A phenylalanine in a loop near the N terminus is the landmark of this site on a DUF433 domain-containing protein from Streptomyces. Around it lie prolines, a leucine and several acidic side chains, mostly in loops as well. The binder is an antibody Fv made of VH and VL domains.

Target sequence: MATFPRIVVHAPDAIGGRRVHVDSTILGRATSVRDLVEFFRRAEIPIDEDEIPTTPLIEWRGGGPDVWPAAE

Starting Fv: VH: EVQLVQSGAEVKKPGSSVKVSCKASGGTFRNYDYSWVRQAPGQGLEWMGGITPSRGTANYAQKFQGRVTITADESTSTAYMELSSLRSEDTAVYYCARIDTRDYSTLLESWGQGTLVTVSS VL: NFMLTQPHSVSESPGKTVTISCTRSSGRINKVDVYWYQQRPGSAPTTVIYRNDQRASGVPDRFSGSIDSSSNSASLTISGLKTEDEADYYCQSADFSLMVLVFGGGTKLTVL

The two are predicted to dock like this:
Amino acid sequence: MATFPRIVVHAPDAIGGRRVHVDSTILGRATSVRDLVEFFRRAEIPIDEDEIPTTPLIEWRGGGPDVWPAAE
Amino acid sequence: EVQLVQSGAEVKKPGSSVKVSCKASGGTFRNYDYSWVRQAPGQGLEWMGGITPSRGTANYAQKFQGRVTITADESTSTAYMELSSLRSEDTAVYYCARIDTRDYSTLLESWGQGTLVTVSS
Amino acid sequence: NFMLTQPHSVSESPGKTVTISCTRSSGRINKVDVYWYQQRPGSAPTTVIYRNDQRASGVPDRFSGSIDSSSNSASLTISGLKTEDEADYYCQSADFSLMVLVFGGGTKLTVL
Repeated sequence: MATFPRIVVHAPDAIGGRRVHVDSTILGRATSVRDLVEFFRRAEIPIDEDEIPTTPLIEWRGGGPDVWPAAE
Repeated sequence: EVQLVQSGAEVKKPGSSVKVSCKASGGTFRNYDYSWVRQAPGQGLEWMGGITPSRGTANYAQKFQGRVTITADESTSTAYMELSSLRSEDTAVYYCARIDTRDYSTLLESWGQGTLVTVSS
Repeated sequence: NFMLTQPHSVSESPGKTVTISCTRSSGRINKVDVYWYQQRPGSAPTTVIYRNDQRASGVPDRFSGSIDSSSNSASLTISGLKTEDEADYYCQSADFSLMVLVFGGGTKLTVL
């Protein structure tokens, strides 16, 4: 329980996405920043898309905010 | 039945430090966050910083960065605020307040009685 | 970080309605909830409004809160003004990206 959420974006895995959780709650698997925006909207987390690369609320593991599966 | 009881008033000289305590009762200490808010005579409320005991992390307002240290001791259910390099403009009432963190609320739901710190030569 | 700007003072007669504004300097007012506190002399603040528009327990229904996205402001409205409403009023929000809380400068309400 904390005033500010702690978000973890895990390293990309063999399936090509990044698992995401907030505190102890799993939000899902993201393949883009757009997926993060939707996860935060559903969880009522007040982080706008332009804040995602730099916000201290997000811990990026195994690659920064620019590391995503290649576009097909 | 939540109570936040702060340490007593202090008179300090310029250049010294003060450490104010805030003992919490009611509920489980680490389930809440604690803020420190000060108010100079005739002035408004000014958020100084806060602590999340469950994470052991503190956040500070930019104005106080480098001069304030906020800590917590779970074993005594006590939060602390230490302000260094005191100046006469640091004369104020210092409040601790408890934050209900459900649904990322930032409500300061319960306040201590306040601690007057007077900085004079 | 952003600032919350309130008028320094407002005054109105008993029985009338007063509105205290709280304007956010950057970013959107509706991004993070706004809270309102009342402070009487010599006392710690007490909650009036939480989550933009919810009255705290024991607060009369003549107190209300609102958000106006077009002016980027929150408002505390007190109708049926009574002399016991004389107090200082503060709005409060937070900057989640900096992990800080933000108070408005405070408004002294005078009932005359």

Every structure and outcome described here is computed, so each is a prediction about binding and none is a measurement. Binder residues carry the label VH or VL, unlabelled residues belong to the target, and numbering is sequential along each chain. Each variant is built on the best design so far, called the template, and compared with it.

In the starting model, VL Phe96 and VL Met99 lie against the landmark, Phe4. VH Asp33 and VH Arg55 hydrogen-bond to the target's N-terminal segment, while VL Arg28 and VL Lys31 face an acidic patch formed by Asp48 and Glu51.

## Variant 1: VL Ser97→Glu

The replacement VL Ser97→Glu, in CDR-L3, is predicted to be damaging. The serine sits at the edge of contact with Glu51, Thr55 and Pro56, and with glutamate in its place the complex cannot be modelled reliably. A plausible reason is that a longer, negatively charged side chain is repelled by Glu51. The starting design remains the template.

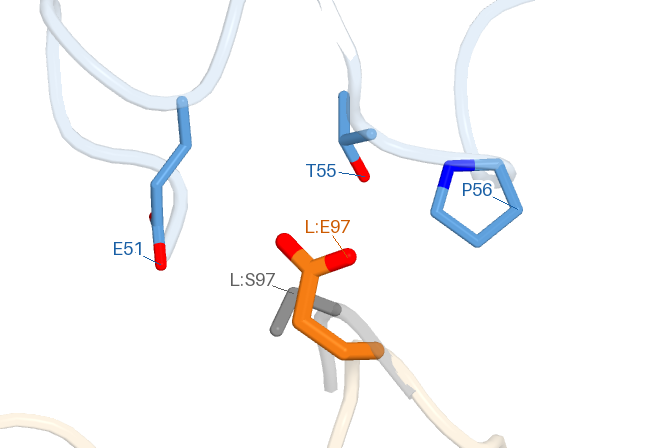
VL Ser97→Glu, with the old side chain in gray, the new one in orange and target residues Glu51, Thr55 and Pro56 in blue. In every panel, a dashed line is a polar contact in that particular model; the text counts only contacts that most of the models share.

## Variant 2: VH Asn31→Val

In CDR-H1, VH Asn31→Val is predicted to be tolerated, leaving the design about level with the template. Asparagine only grazes Met1, and valine does the same. With so little contact, the switch from polar to nonpolar probably has little to act on. It is not carried forward.

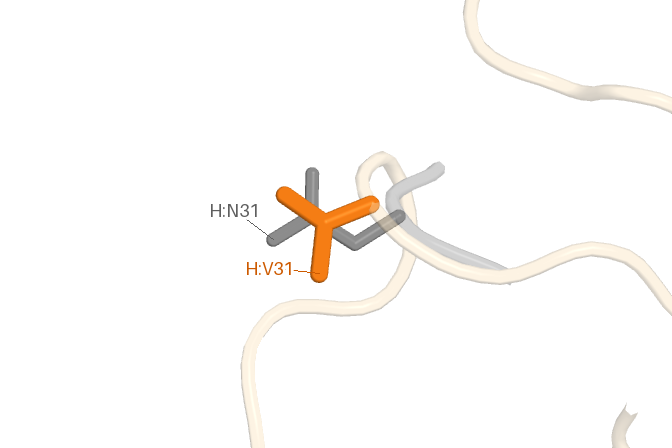
VH Asn31→Val, with no target residue near enough to be drawn.

## Variant 3: VH Thr57→Glu

VH Thr57→Glu, in CDR-H2, is predicted to be tolerated, with no clear gain or loss. Threonine scarcely reaches Arg6, whereas glutamate forms a salt bridge with it. A new ion pair need not help, because charged groups give up favorable interactions with water in order to meet, and that cost may cancel the benefit here. The template keeps its threonine.

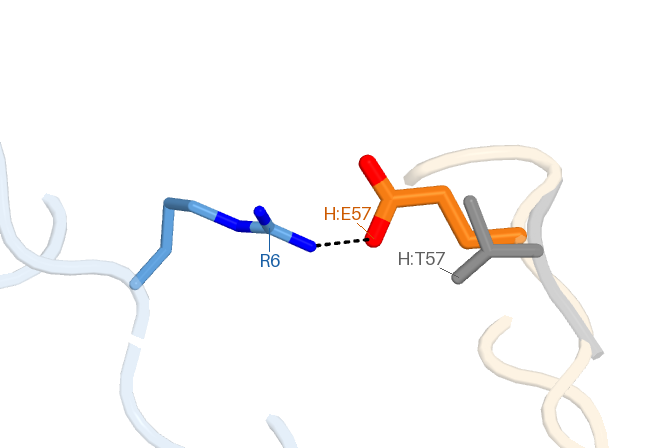
VH Thr57→Glu beside target Arg6.

## Variant 4: VL Leu101→Phe

The CDR-L3 replacement VL Leu101→Phe is predicted to be advantageous. Leucine only brushes Phe4, but phenylalanine rests against both Thr3 and Phe4, which suggests that the larger ring fills space that leucine leaves open.

Other contacts adjust too. VL Ser97 now lies against Glu51 and hydrogen-bonds to Thr55 through its own backbone, while VH Tyr104 loses its hydrogen bond to Asp23. This variant becomes the template.

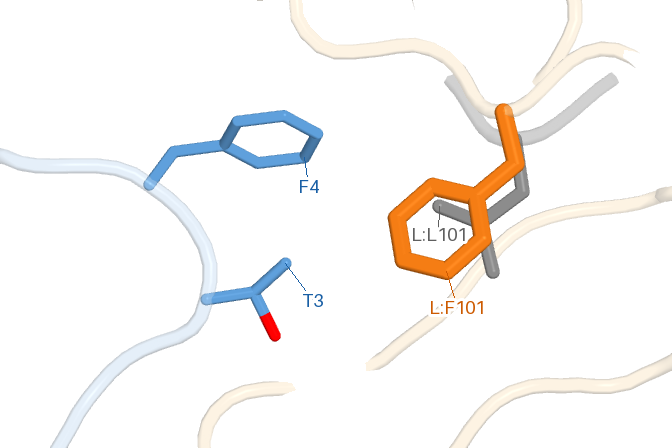
VL Leu101→Phe with target Thr3 and Phe4.

## Variant 5: VL Phe96→Gln and VL Val100→Phe

Together, VL Phe96→Gln and VL Val100→Phe in CDR-L3 are predicted to be severely damaging. In the template, the ring of VL Phe96 covers Phe4, Pro5 and Pro46, while VL Val100 has only marginal contact with Phe4. The variant yields no dependable binding geometry.

Aromatic rings pair well with prolines and with other aromatics, so polar glutamine is probably a poor substitute. The new phenylalanine could also crowd the loop, and the two effects cannot be separated. Neither replacement is kept.

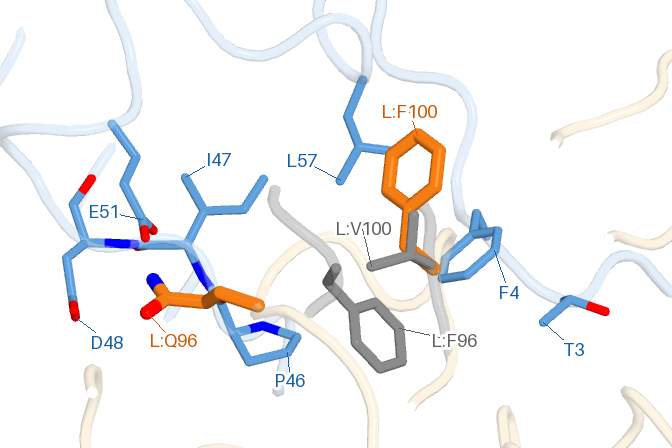
VL Phe96→Gln and VL Val100→Phe laid onto the template's pose, with target residues including Thr3, Phe4, Pro46 and Leu57.

## Variant 6: VH Arg55→Ile

On its own, VH Arg55→Ile in CDR-H2 is predicted to be highly damaging. The arginine donates a hydrogen bond to the backbone of Phe4 and forms a salt bridge with Asp23. Isoleucine's short, nonpolar side chain can do neither, which likely explains why the Fv is no longer placed with confidence. Arginine stays.

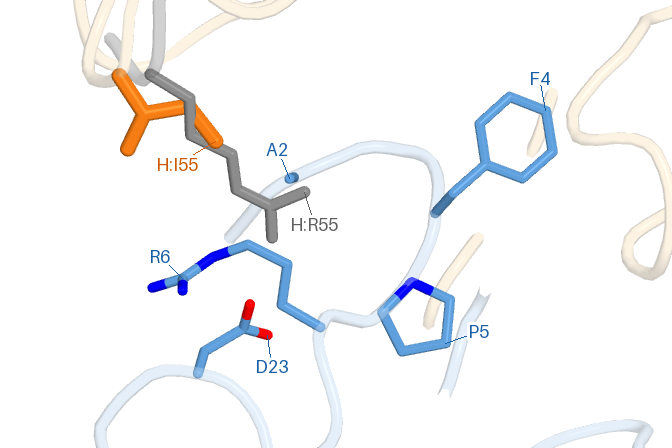
VH Arg55→Ile among target Ala2, Phe4, Pro5, Arg6 and Asp23.

## Variant 7: VL Val32→Lys

A damaging effect is predicted for VL Val32→Lys, in CDR-L1. Valine rests on Pro46, whereas lysine hydrogen-bonds to that residue's backbone and pairs with Glu51. Next door, however, VL Lys31 loses its contact with Pro46 and its salt bridges to Asp48 and Glu51.

Further off, VL Arg28 gains a salt bridge to Asp50 and VH Tyr104 meets Pro46, but VH Asp103 comes close to the like-charged Glu44. The new lysine seems to displace a well-placed neighbor, so its own contacts overstate what it adds. The template is unchanged.

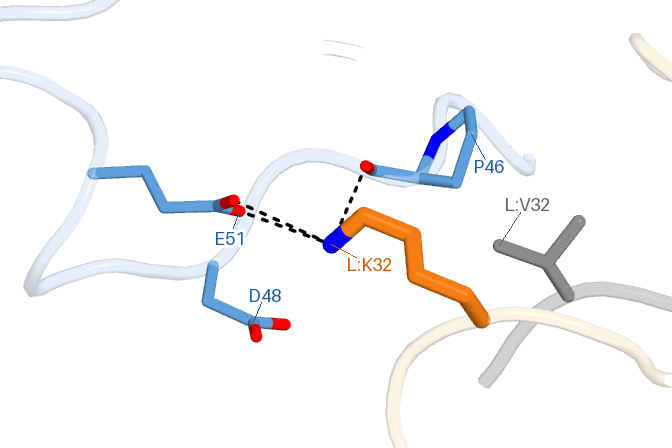
VL Val32→Lys facing target Pro46, Asp48 and Glu51.

## Variant 8: VH Asn59→Phe and VH Ile99→Gln

Combining VH Asn59→Phe in CDR-H2 with VH Ile99→Gln in CDR-H3 is predicted to be severely damaging. In the template, VH Asn59 just reaches Phe4 and VH Ile99 just reaches Thr3, and the variant gives no trustworthy model of the complex. Such faint contacts do not explain so large a loss, and either replacement could be responsible. Both are dropped.

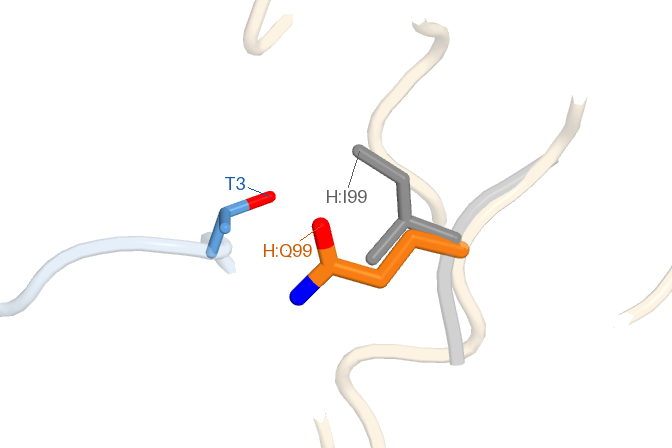
VH Ile99→Gln near target Thr3, with the variant laid onto the template's pose.

## Variant 9: VH Ile99→Arg

VH Ile99→Arg is predicted to be strongly damaging. Arginine actually engages Thr3 more than isoleucine does, lying against it and forming a hydrogen bond. VL Phe96 also gains contact with Leu57, and VL Asp95 is no longer close to the like-charged Glu51.

Against this, VH Asp33 loses its packing with Ala2, as does VH Thr101 with Thr3. A long, charged side chain here may disturb the fit around the target's N terminus. The template retains isoleucine.

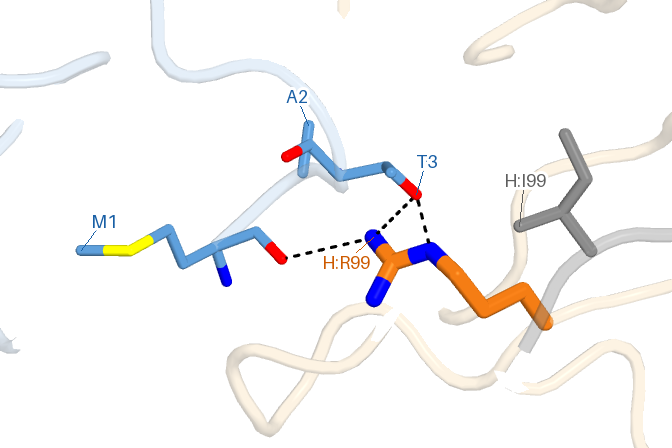
VH Ile99→Arg next to target Met1, Ala2 and Thr3.

## Variant 10: VL Met99→Ser

The prediction for VL Met99→Ser, in CDR-L3, is that it is highly damaging. Methionine's flexible, nonpolar chain spans Phe4, Pro56 and Leu57, and with serine no convincing arrangement of the complex emerges. Serine is presumably too short and too polar to cover this hydrophobic patch. Methionine remains in the template.

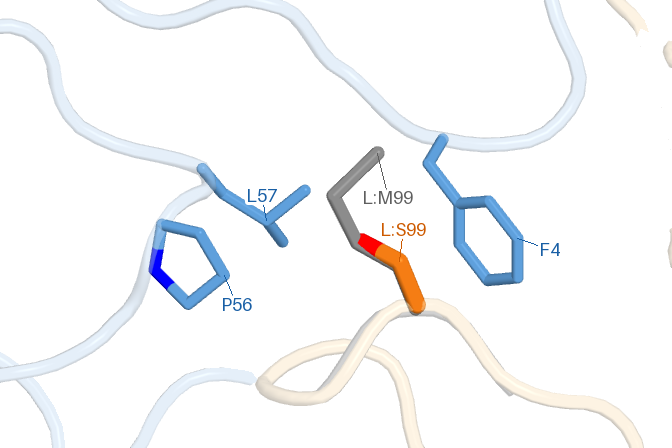
VL Met99→Ser with target Phe4, Pro56 and Leu57.

## Variant 11: VL Val32→Leu and VL Phe96→Tyr

As a pair, VL Val32→Leu and VL Phe96→Tyr are predicted to be severely damaging. Tyrosine preserves the ring's contacts with Phe4, Pro5 and Pro46 and adds Leu57. Leucine, though larger than valine, loses Pro46 and finds no stable partner.

VL Lys31 also lets go of Pro46 and Glu51, although the like-charge encounter between VL Asp95 and Glu51 disappears. The echo of variant 7 hints that VL Val32 helps position its neighbor, but a cost from the tyrosine hydroxyl cannot be excluded. Neither change is carried forward.

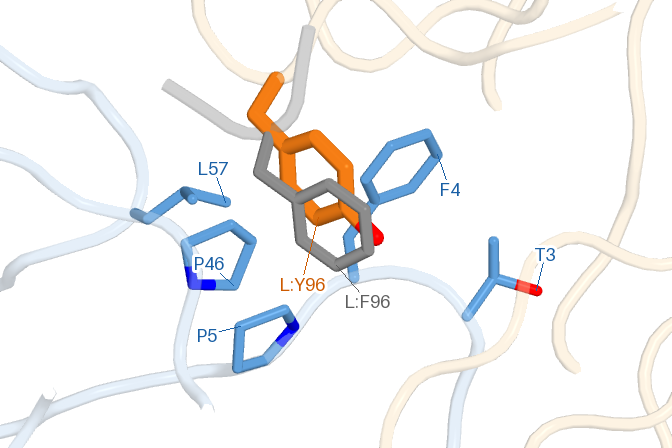
VL Phe96→Tyr among target Thr3, Phe4, Pro5, Pro46 and Leu57.

## Variant 12: VH Ile99→Thr and VL Lys31→Arg

The variant carrying VH Ile99→Thr and VL Lys31→Arg is predicted to be strongly damaging to binding. In the template, the isoleucine hardly meets Thr3, while the lysine lies along Pro46 and pairs with Asp48 and Glu51. The new complex is too uncertain for its contacts to be read. Arginine keeps the charge, but its broad, flat tip may fit less well, or threonine may unsettle CDR-H3. The template stands.

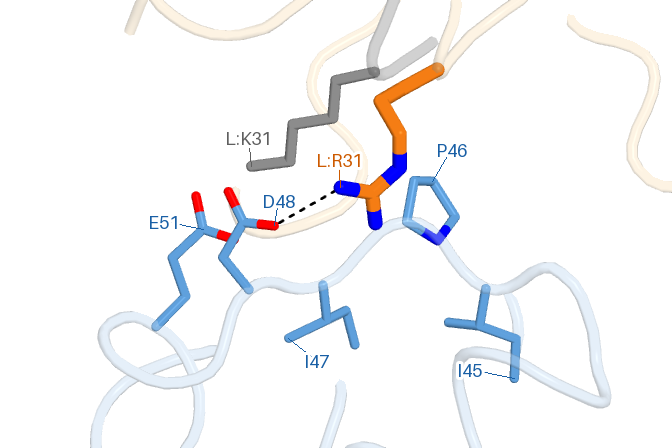
VL Lys31→Arg with target residues including Pro46, Asp48 and Glu51.

## Variant 13: VH Asn31→Tyr and VH Thr52→Ile

VH Asn31→Tyr in CDR-H1, together with VH Thr52→Ile in CDR-H2, is predicted to be highly damaging. The Fv adopts a different pose, in which the tyrosine has no lasting target contact, where asparagine grazes Met1 in the template. The isoleucine meets Phe4 instead of threonine's partner, Ala2. Added bulk near the target's N terminus may be incompatible with the original pose, though neither replacement is tested alone. Both are discarded.

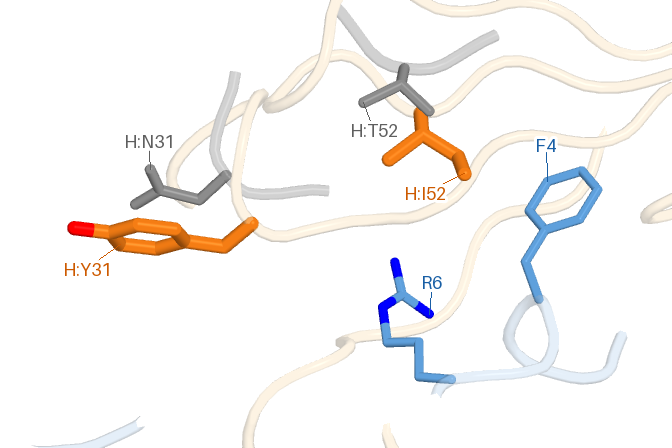
VH Thr52→Ile and VH Asn31→Tyr with target Phe4 and Arg6, the template being laid onto the new pose.

## Variant 14: VH Thr106→Ser

In CDR-H3, VH Thr106→Ser is predicted to be severely damaging. Threonine only skims Thr3 and serine has no steady partner, so the direct contacts do not account for the size of the effect.

The pose shifts, however. VH Trp47 and VH Ile99 gain contact with Met1, and VH Thr52 with Arg6. Meanwhile VH Asp33 loses Ala2 and its hydrogen bond to the Thr3 backbone, and VH Arg55 loses its bond to the Phe4 backbone. Threonine's methyl group may help hold the loop in shape, and the template keeps it.

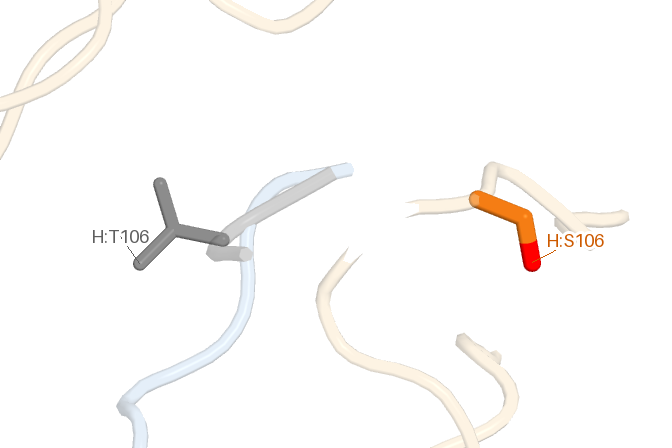
VH Thr106→Ser, with the template laid onto the new pose and no target residue close enough to be drawn.

## Variant 15: VL Gln54→Lys and VL Ser97→Ala

Together, VL Gln54→Lys in CDR-L2 and VL Ser97→Ala in CDR-L3 are predicted to be advantageous. VL position 54 has no consistent target contact before or after. Alanine gives up serine's hydrogen bond to Glu51 but still lies against that residue, and its backbone still bonds to Thr55.

These contacts do not explain the gain. Alanine may be easier to bury than serine, or lysine may attract the acidic target from a distance, and neither can be credited alone. Both replacements enter the template.

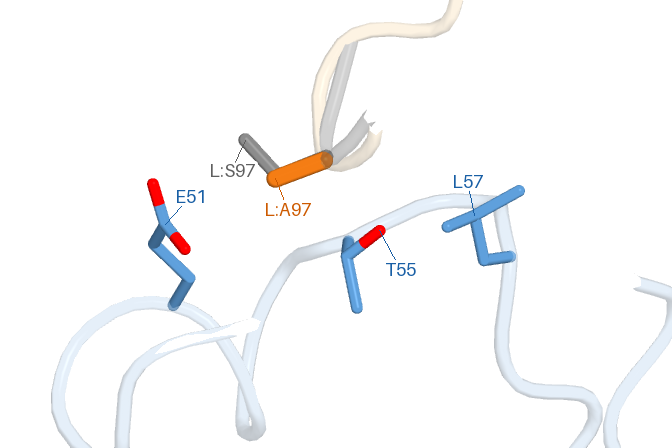
VL Ser97→Ala beside target Glu51, Thr55 and Leu57.

## The resulting design

The best design overall is variant 15: VH: EVQLVQSGAEVKKPGSSVKVSCKASGGTFRNYDYSWVRQAPGQGLEWMGGITPSRGTANYAQKFQGRVTITADESTSTAYMELSSLRSEDTAVYYCARIDTRDYSTLLESWGQGTLVTVSS VL: NFMLTQPHSVSESPGKTVTISCTRSSGRINKVDVYWYQQRPGSAPTTVIYRNDKRASGVPDRFSGSIDSSSNSASLTISGLKTEDEADYYCQSADFALMVFVFGGGTKLTVL

It carries VL Gln54→Lys, VL Ser97→Ala and VL Leu101→Phe. Its predicted binding is far better than that of the starting Fv, and its interface is modelled with moderate confidence.

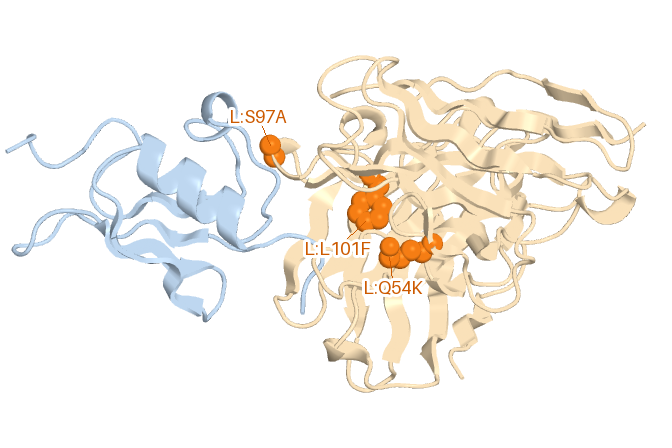
The whole final complex, with the target in pale blue, the binder in pale orange and the side chains that differ from the start as orange spheres.

## What this target wants from a binder

The predictions favor large nonpolar side chains from CDR-L3 around Phe4. VL Phe96 extends this cover to Pro5 and Pro46, VL Met99 to Pro56 and Leu57, and VL Phe101 to Thr3. The last of these is the only replacement predicted to help by itself.

Around that core, they favor precisely placed polar groups. VH Asp33 bonds to Thr3, VH Thr101 to the Met1 backbone, and VH Arg55 to both the Phe4 backbone and Asp23, while the ring of VH Tyr104 covers Met1, Pro5 and Ile45. At the acidic patch, VL Arg28 and VL Lys31 supply positive charge, with compact VL Val32 on Pro46 and a small, uncharged residue at VL position 97.

The predictions argue against glutamate at VL position 97, a competing lysine at VL position 32, a small polar residue at VL position 99 and the loss of VH Arg55. They also favor leaving VH Ile99 and VH Thr106 in place, since every variant that alters either fares far worse, however lightly these residues touch the target.